The starting design is a 122-residue nanobody set against a formyltransferase family protein from Nitrososphaerota. All structures here are computed, and every effect on binding is estimated from them rather than measured.

Target sequence: MKYVLCAHRDWAKKLFVKLSKKYKSFILLENPKTLTFSYLEQIQPKYIFFPDWSWIIPSKIVNTFSCVCIHESNLPKFRGGSPLQNQIIRGITKTKSTAFIMNEKLDSGDILLQKDLSLEGSIDEIFDRMIENDFKIISEIINGKFSRRKQNGHPTVFKRRLPEQSELKNLNFSKLYLYNFIRMLSDPYPNAFIKIGKRKIVFKNANFDGKNLHCEVSIE

Starting nanobody: QVQLQESGGGLVQAGGSLRLSCAASGNTDNIISMGWYRQAPGKEREFVASITTGGETVYADSVKGRFTISRDNAKNTVYLQMNSLKPEDTAVYYCAVKVDEKRATALFERYWGQGTQVTVSS

Numbering is sequential along each chain and follows no antibody scheme. The binder's CDR3 reaches from target Glu41 and Gln44, across Thr64 to Ser66, to Arg148. CDR2 rests against target Phe37, Ser38 and Lys60, CDR1 touches target Thr64, and the binder's framework residues Tyr37 and Phe47 meet target Glu41. Each trial changes the best binder so far, called the baseline.

Trial 1 makes Thr105Leu in CDR3, where the threonine only grazes target Phe146. Predicted binding strength is lower than for the baseline, and the change is dropped. The variant cannot be placed reliably, so no contacts explain the loss. A greasy side chain may be a poor match for a position with so little to rest against.

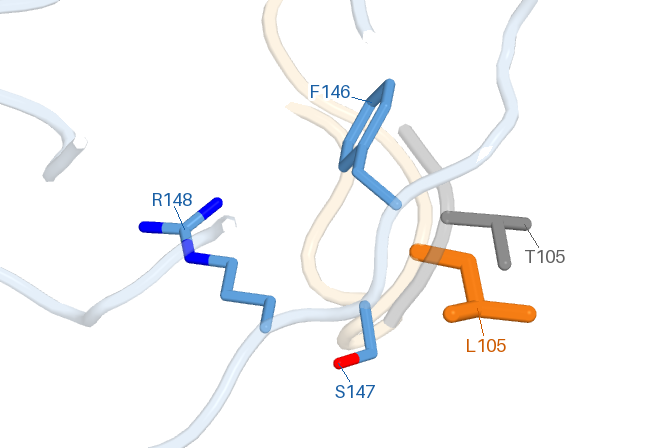
Thr105Leu beside target Phe146, Ser147 and Arg148, with the old side chain gray, the new one orange and target residues blue. In every panel, a dashed line is a polar contact in that particular model; the text goes by what most predictions agree on, which may be fewer bonds.

Trial 2 makes Phe108Thr in CDR3. The phenylalanine lies against target Asn63, Thr64, Phe65 and Ser66, and its backbone hydrogen-bonds to that serine. When the change is introduced, modelled binding declines, so Phe108 stays. No dependable pose emerges, but a small, polar threonine probably cannot cover the surface that the ring does.

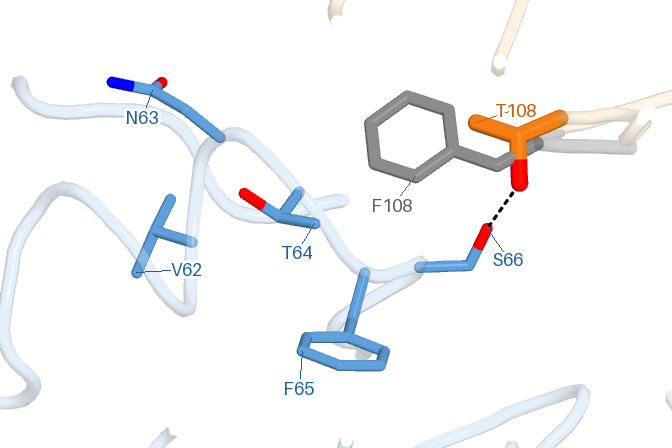
Phe108Thr with the target stretch from Val62 to Ser66.

Trial 3 combines Lys98Tyr + Arg110Leu in CDR3. The lysine forms a salt bridge with target Glu41 and leans on Thr64 and Phe65, while the arginine touches and hydrogen-bonds to target Gln44. Predicted binding goes down sharply, and neither change is kept. The pose is uncertain. Removing both positive charges near an acidic residue is a plausible cause, though the two effects cannot be separated.

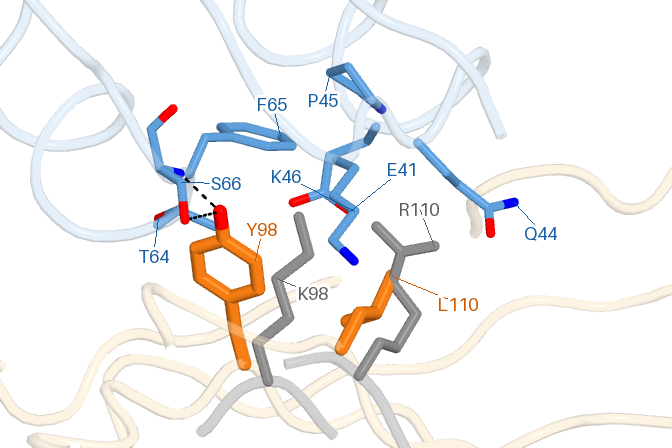
Lys98Tyr + Arg110Leu near target Glu41, Gln44, Thr64 and Phe65.

Trial 4 pairs Glu56Asp + Thr105Asn. The CDR2 glutamate rests on target Lys60, and the threonine skims target Phe146. The modelled complex binds more tightly than the baseline, and both changes carry forward. Each new residue keeps its predecessor's contact, while binder Phe108 stops packing against target Ser66. The contacts do not explain this gain.

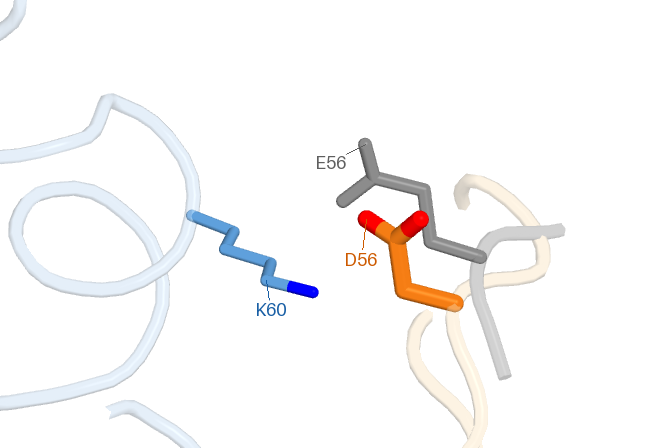
Glu56Asp next to target Lys60.

Trial 5 makes Val58Thr in CDR2, where the valine sits against target Phe37 and Ser38. The variant's computed affinity is higher, and it becomes the baseline. Threonine preserves that packing and adds a hydrogen bond to target Lys60. Hydrogen bonds involving backbone atoms also appear from binder Tyr37, Phe47 and Thr57 to target Glu41, Gln42 and Lys60, respectively. Threonine likely suits this spot because it offers a hydroxyl in nearly the shape of valine.

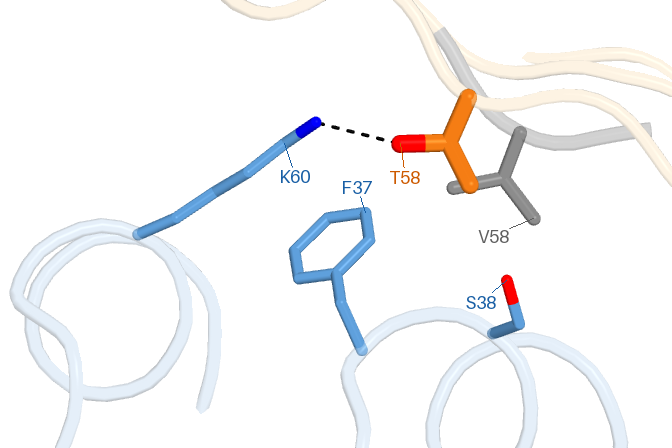
Val58Thr among target Phe37, Ser38 and Lys60.

Trial 6 makes Asn105Leu, replacing a residue in marginal contact with target Phe146. The change is predicted to be strongly affinity-reducing, and Asn105 remains. There is no trustworthy pose to inspect. Leucine has now fared worse than both threonine and asparagine, suggesting that this part of the loop prefers a small polar residue.

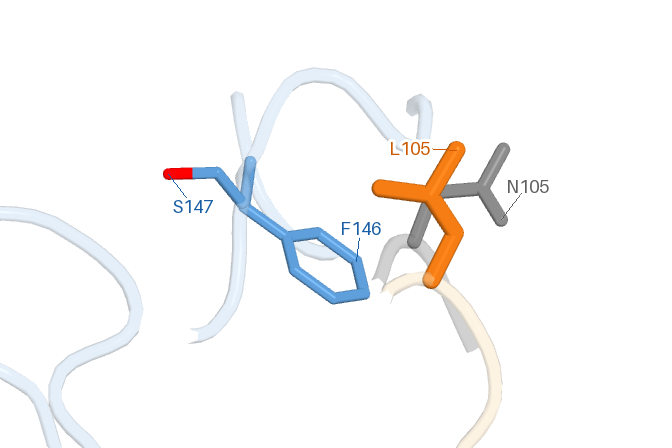
Asn105Leu beside target Phe146 and Ser147.

Trial 7 joins Ser33Leu + Lys98Arg. The CDR1 serine hardly reaches target Thr64, while the lysine now lies against that threonine and hydrogen-bonds to its backbone. Predicted binding strength is higher than for the baseline, and both changes are adopted. Leu33 packs against target Phe37 and Thr64. Arg98 keeps the backbone bond, forms a salt bridge with target Glu41, hydrogen-bonds to Gln44 and rests on Phe65. Binder Asp56 gains a salt bridge with target Lys60, although binder Tyr37 loses its bond to the target Glu41 backbone. Leucine's added nonpolar surface and arginine's ability to reach several acceptors may both contribute.

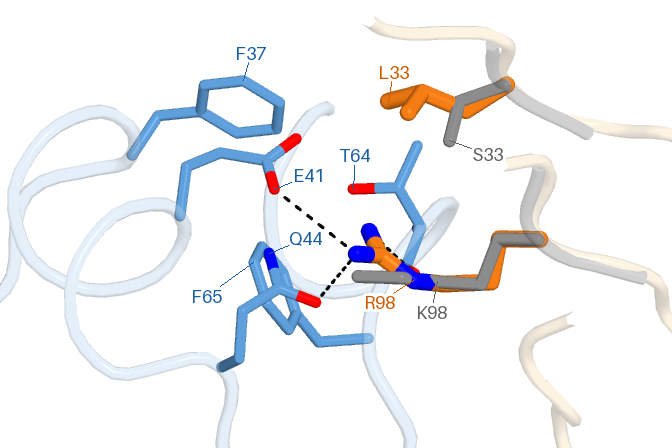
Ser33Leu + Lys98Arg with target Phe37, Glu41, Gln44, Thr64 and Phe65.

Trial 8 tests Leu107Phe + Arg110His in CDR3. The leucine nestles among target Tyr47, Ser66, Ile101, Leu112, Phe146 and Arg148. The arginine lies along target Gln44, bonding to its side chain and to the backbone there and at Pro45. With these changes, expected binding declines, and the baseline stands. Phe107 reaches target Val68 but gives up Leu112, Phe146 and Arg148, and His110 retains only a hydrogen bond to target Gln44. Either the rigid ring's different fit or histidine's shorter reach could be responsible.

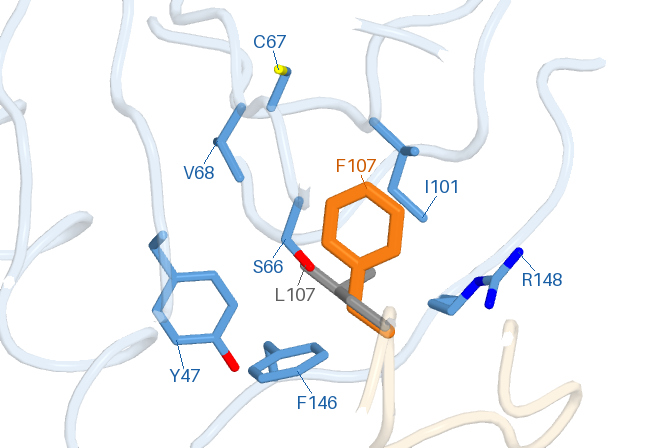
Leu107Phe amid target Tyr47, Ser66, Val68, Ile101, Phe146 and Arg148.

Trial 9 brings Ser50Asp + Thr57Ile to CDR2. The serine hydrogen-bonds to target Glu41, and the threonine lightly touches target Lys60. Computed binding goes down steeply, so the pair is discarded. The variant has no reliable placement. Repulsion between the new aspartate and target Glu41 is a reasonable suspect, but the isoleucine may share the blame.

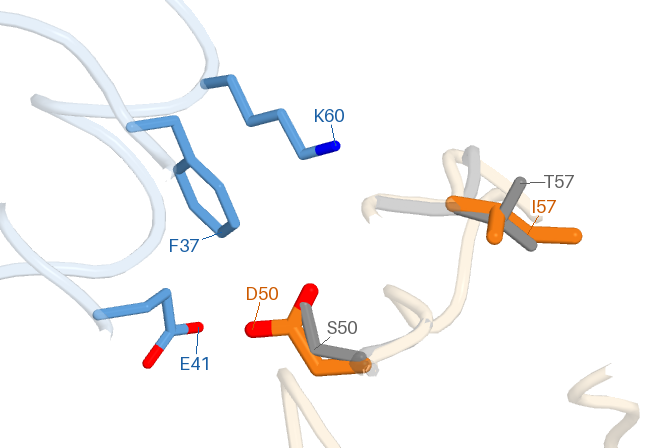
Ser50Asp + Thr57Ile laid onto the earlier design's pose, with target Phe37, Glu41 and Lys60.

Trial 10 combines Thr52Ile + Leu107Phe. The CDR2 threonine brushes target Lys60 and Thr64, and the leucine occupies the largely hydrophobic pocket around target Tyr47 and Ile101. The complex is predicted to bind about as tightly as the baseline, which is retained. Ile52 just reaches target Thr64. Phe107 trades target Phe146 and Arg148 for Val68, and binder Asp100 loses its salt bridge to target Arg148. The pocket seems able to hold phenylalanine, with no evident benefit.

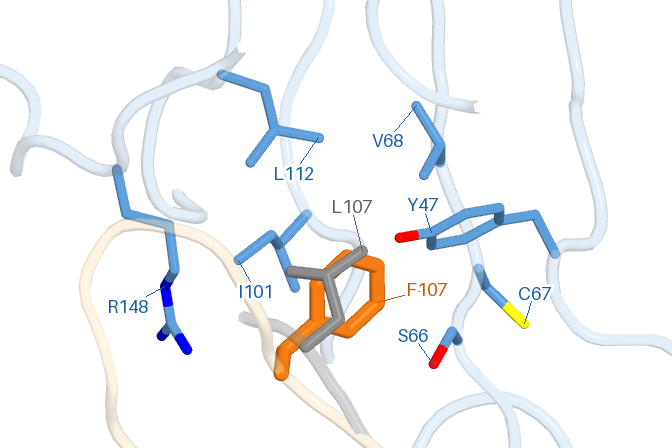
Leu107Phe with target Tyr47, Ser66, Val68, Ile101, Leu112 and Arg148.

Trial 11 makes Ala106Lys + Phe108Trp in CDR3. The alanine's backbone bonds to target Arg148. The phenylalanine covers target Asn63, Thr64 and Phe65, with a backbone bond to target Ser66. The variant's modelled affinity is far lower, and it is set aside. Both backbone bonds vanish: Lys106 merely grazes target Phe146 and Arg148, and Trp108 rests on target Phe65 and Ser66. Contacts shift elsewhere too, with binder Ile32 and Leu33 losing some packing. The bulkier pair may push the loop out of position.

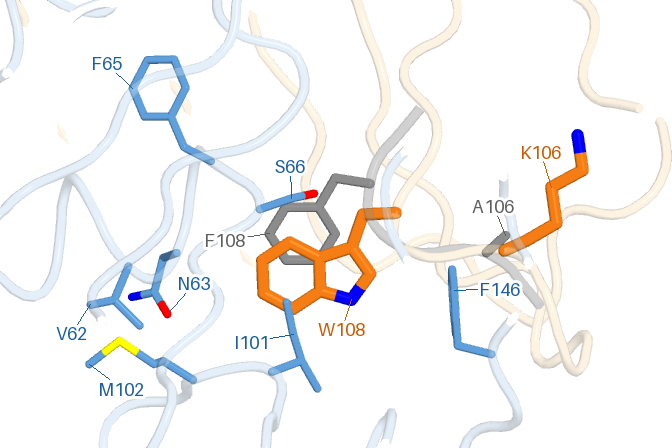
Ala106Lys + Phe108Trp near target Asn63, Phe65, Ser66 and Phe146.

Trial 12 pairs Arg98Lys + Ala104Pro in CDR3. The arginine engages target Glu41, Gln44, Thr64 and Phe65, and the alanine bonds backbone to backbone with target Arg148. When both are introduced, predicted binding holds roughly steady, and the baseline is unchanged. Pro104 preserves its bond, whereas Lys98 keeps only the bond to the target Thr64 backbone. The thinner contacts do not explain the level result, though proline might offset a loss.

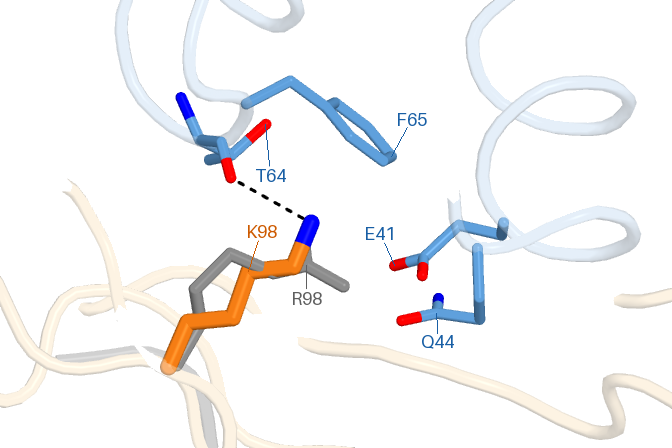
Arg98Lys facing target Glu41, Gln44, Thr64 and Phe65.

Trial 13 makes Ala106Glu, at the alanine whose backbone bonds to target Arg148. Expected binding goes down, and alanine stays. Glu106 loses that bond and only skims target Phe146 and Arg148. Because long side chains of either charge coincide with the same lost bond, size is a likelier problem than charge.

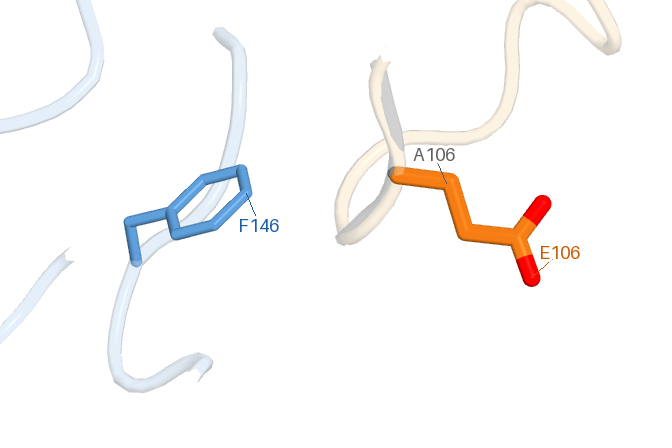
Ala106Glu beside target Phe146.

Trial 14 tests Leu33Val + Asp100Arg. The leucine contacts target Phe37 and Thr64, and the CDR3 aspartate forms a salt bridge with target Arg148. The modelled complex binds about as tightly as the baseline, and neither change is taken up. Val33 loses target Phe37, and Arg100 exchanges the salt bridge for a bond to the target Asn63 backbone. New contacts elsewhere, including a backbone bond from binder Glu101 to target Arg148, may compensate.

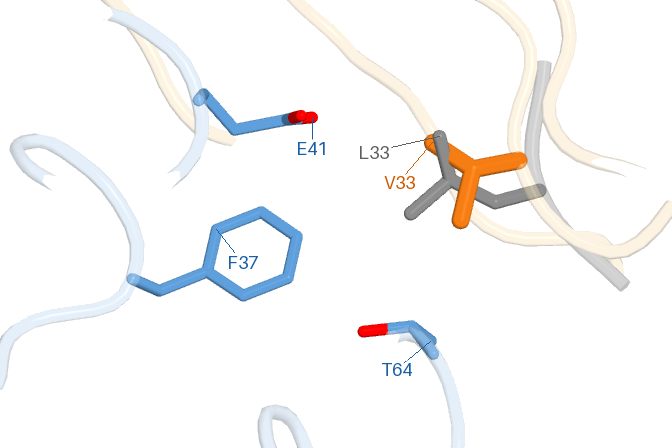
Leu33Val with target Phe37, Glu41 and Thr64.

Trial 15 joins Ser50Gly + Ala104Thr. The serine hydrogen-bonds to target Glu41, and the alanine pairs with the backbone of target Arg148. Computed affinity is far lower than the baseline's, so both changes are dropped. The pose is too uncertain to read. Glycine removes the serine hydroxyl, and a branched threonine might disturb a loop shape that alanine and proline both allow.

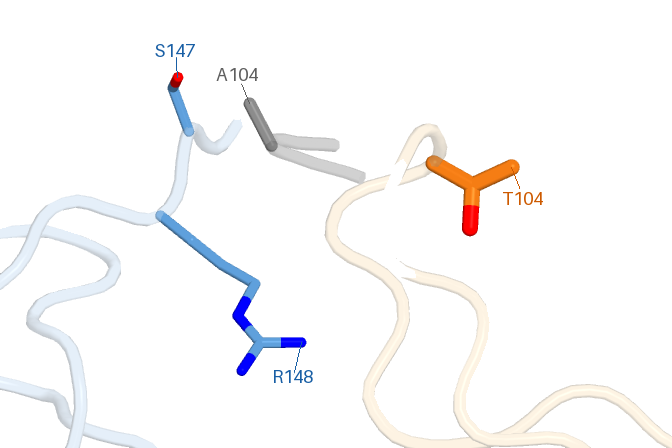
Ala104Thr laid onto the earlier design's pose, beside target Ser147 and Arg148.

Trial 16 combines Ile32Val + Thr52Ile + Ala104Pro. The CDR1 isoleucine rests on target Thr64, the threonine grazes target Lys60 and Thr64, and the alanine bonds to the target Arg148 backbone. The set is predicted to be affinity-enhancing and is kept. Val32 and Pro104 preserve the earlier contacts, Ile52 now packs against target Lys60, and binder Thr58 picks up packing with target Ser38. Isoleucine may suit the lysine's hydrocarbon stem, and proline may stiffen the loop. Both also appeared in neutral pairs, so no single change earns the credit.

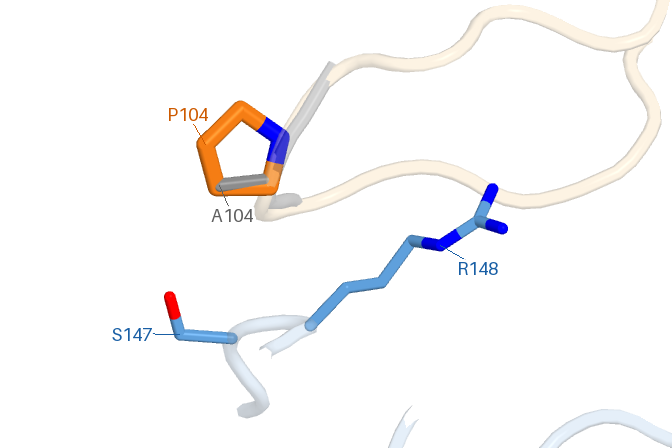
Ala104Pro alongside target Ser147 and Arg148.

This variant is the best overall, carrying Ile32Val + Ser33Leu + Thr52Ile + Glu56Asp + Val58Thr + Lys98Arg + Ala104Pro + Thr105Asn. It is predicted to bind far better than the start, and its interface is modelled with confidence.

Final nanobody: QVQLQESGGGLVQAGGSLRLSCAASGNTDNIVLMGWYRQAPGKEREFVASIITGGDTTYADSVKGRFTISRDNAKNTVYLQMNSLKPEDTAVYYCAVRVDEKRPNALFERYWGQGTQVTVSS

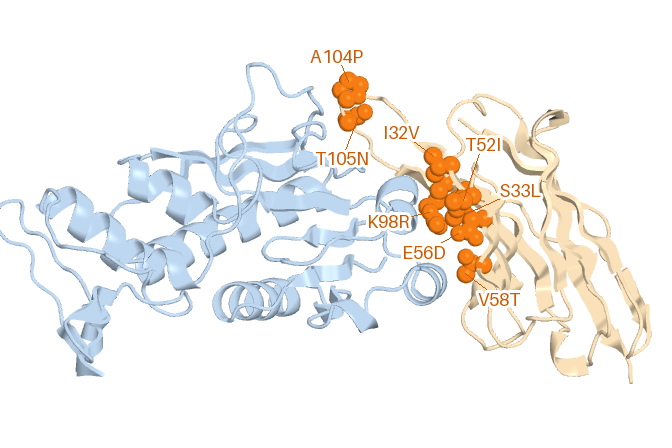
The whole final complex, with the target pale blue, the binder pale orange and side chains that differ from the start as orange spheres.

The predictions favor a binder that anchors CDR3 with nonpolar side chains: leucine at 107 in the pocket of target Tyr47, Ile101 and Leu112, and phenylalanine at 108 across target Asn63 to Ser66. Around target Glu41 and Gln44 they favor hydrogen-bond donors and positive charge, supplied by binder Tyr37, Ser50, Arg98 and Arg110. Target Lys60 is well served by binder Ile52 for packing, Asp56 for charge and Thr58 for a hydroxyl, the last being the only gain traced to a single change. Aliphatic residues at binder 32 and 33 cover target Thr64.

Near target Arg148, the predictions favor preserving backbone bonds, with proline or alanine at binder 104, a small polar residue at 105 and alanine at 106, while the Asp100 salt bridge appears replaceable. They argue against leucine at 105, long charged side chains at 106 and threonine at 108. With less certainty, because the changes came in pairs, they also discourage tryptophan at 108, threonine at 104, aspartate or glycine at 50, and removing the positive charges at both 98 and 110.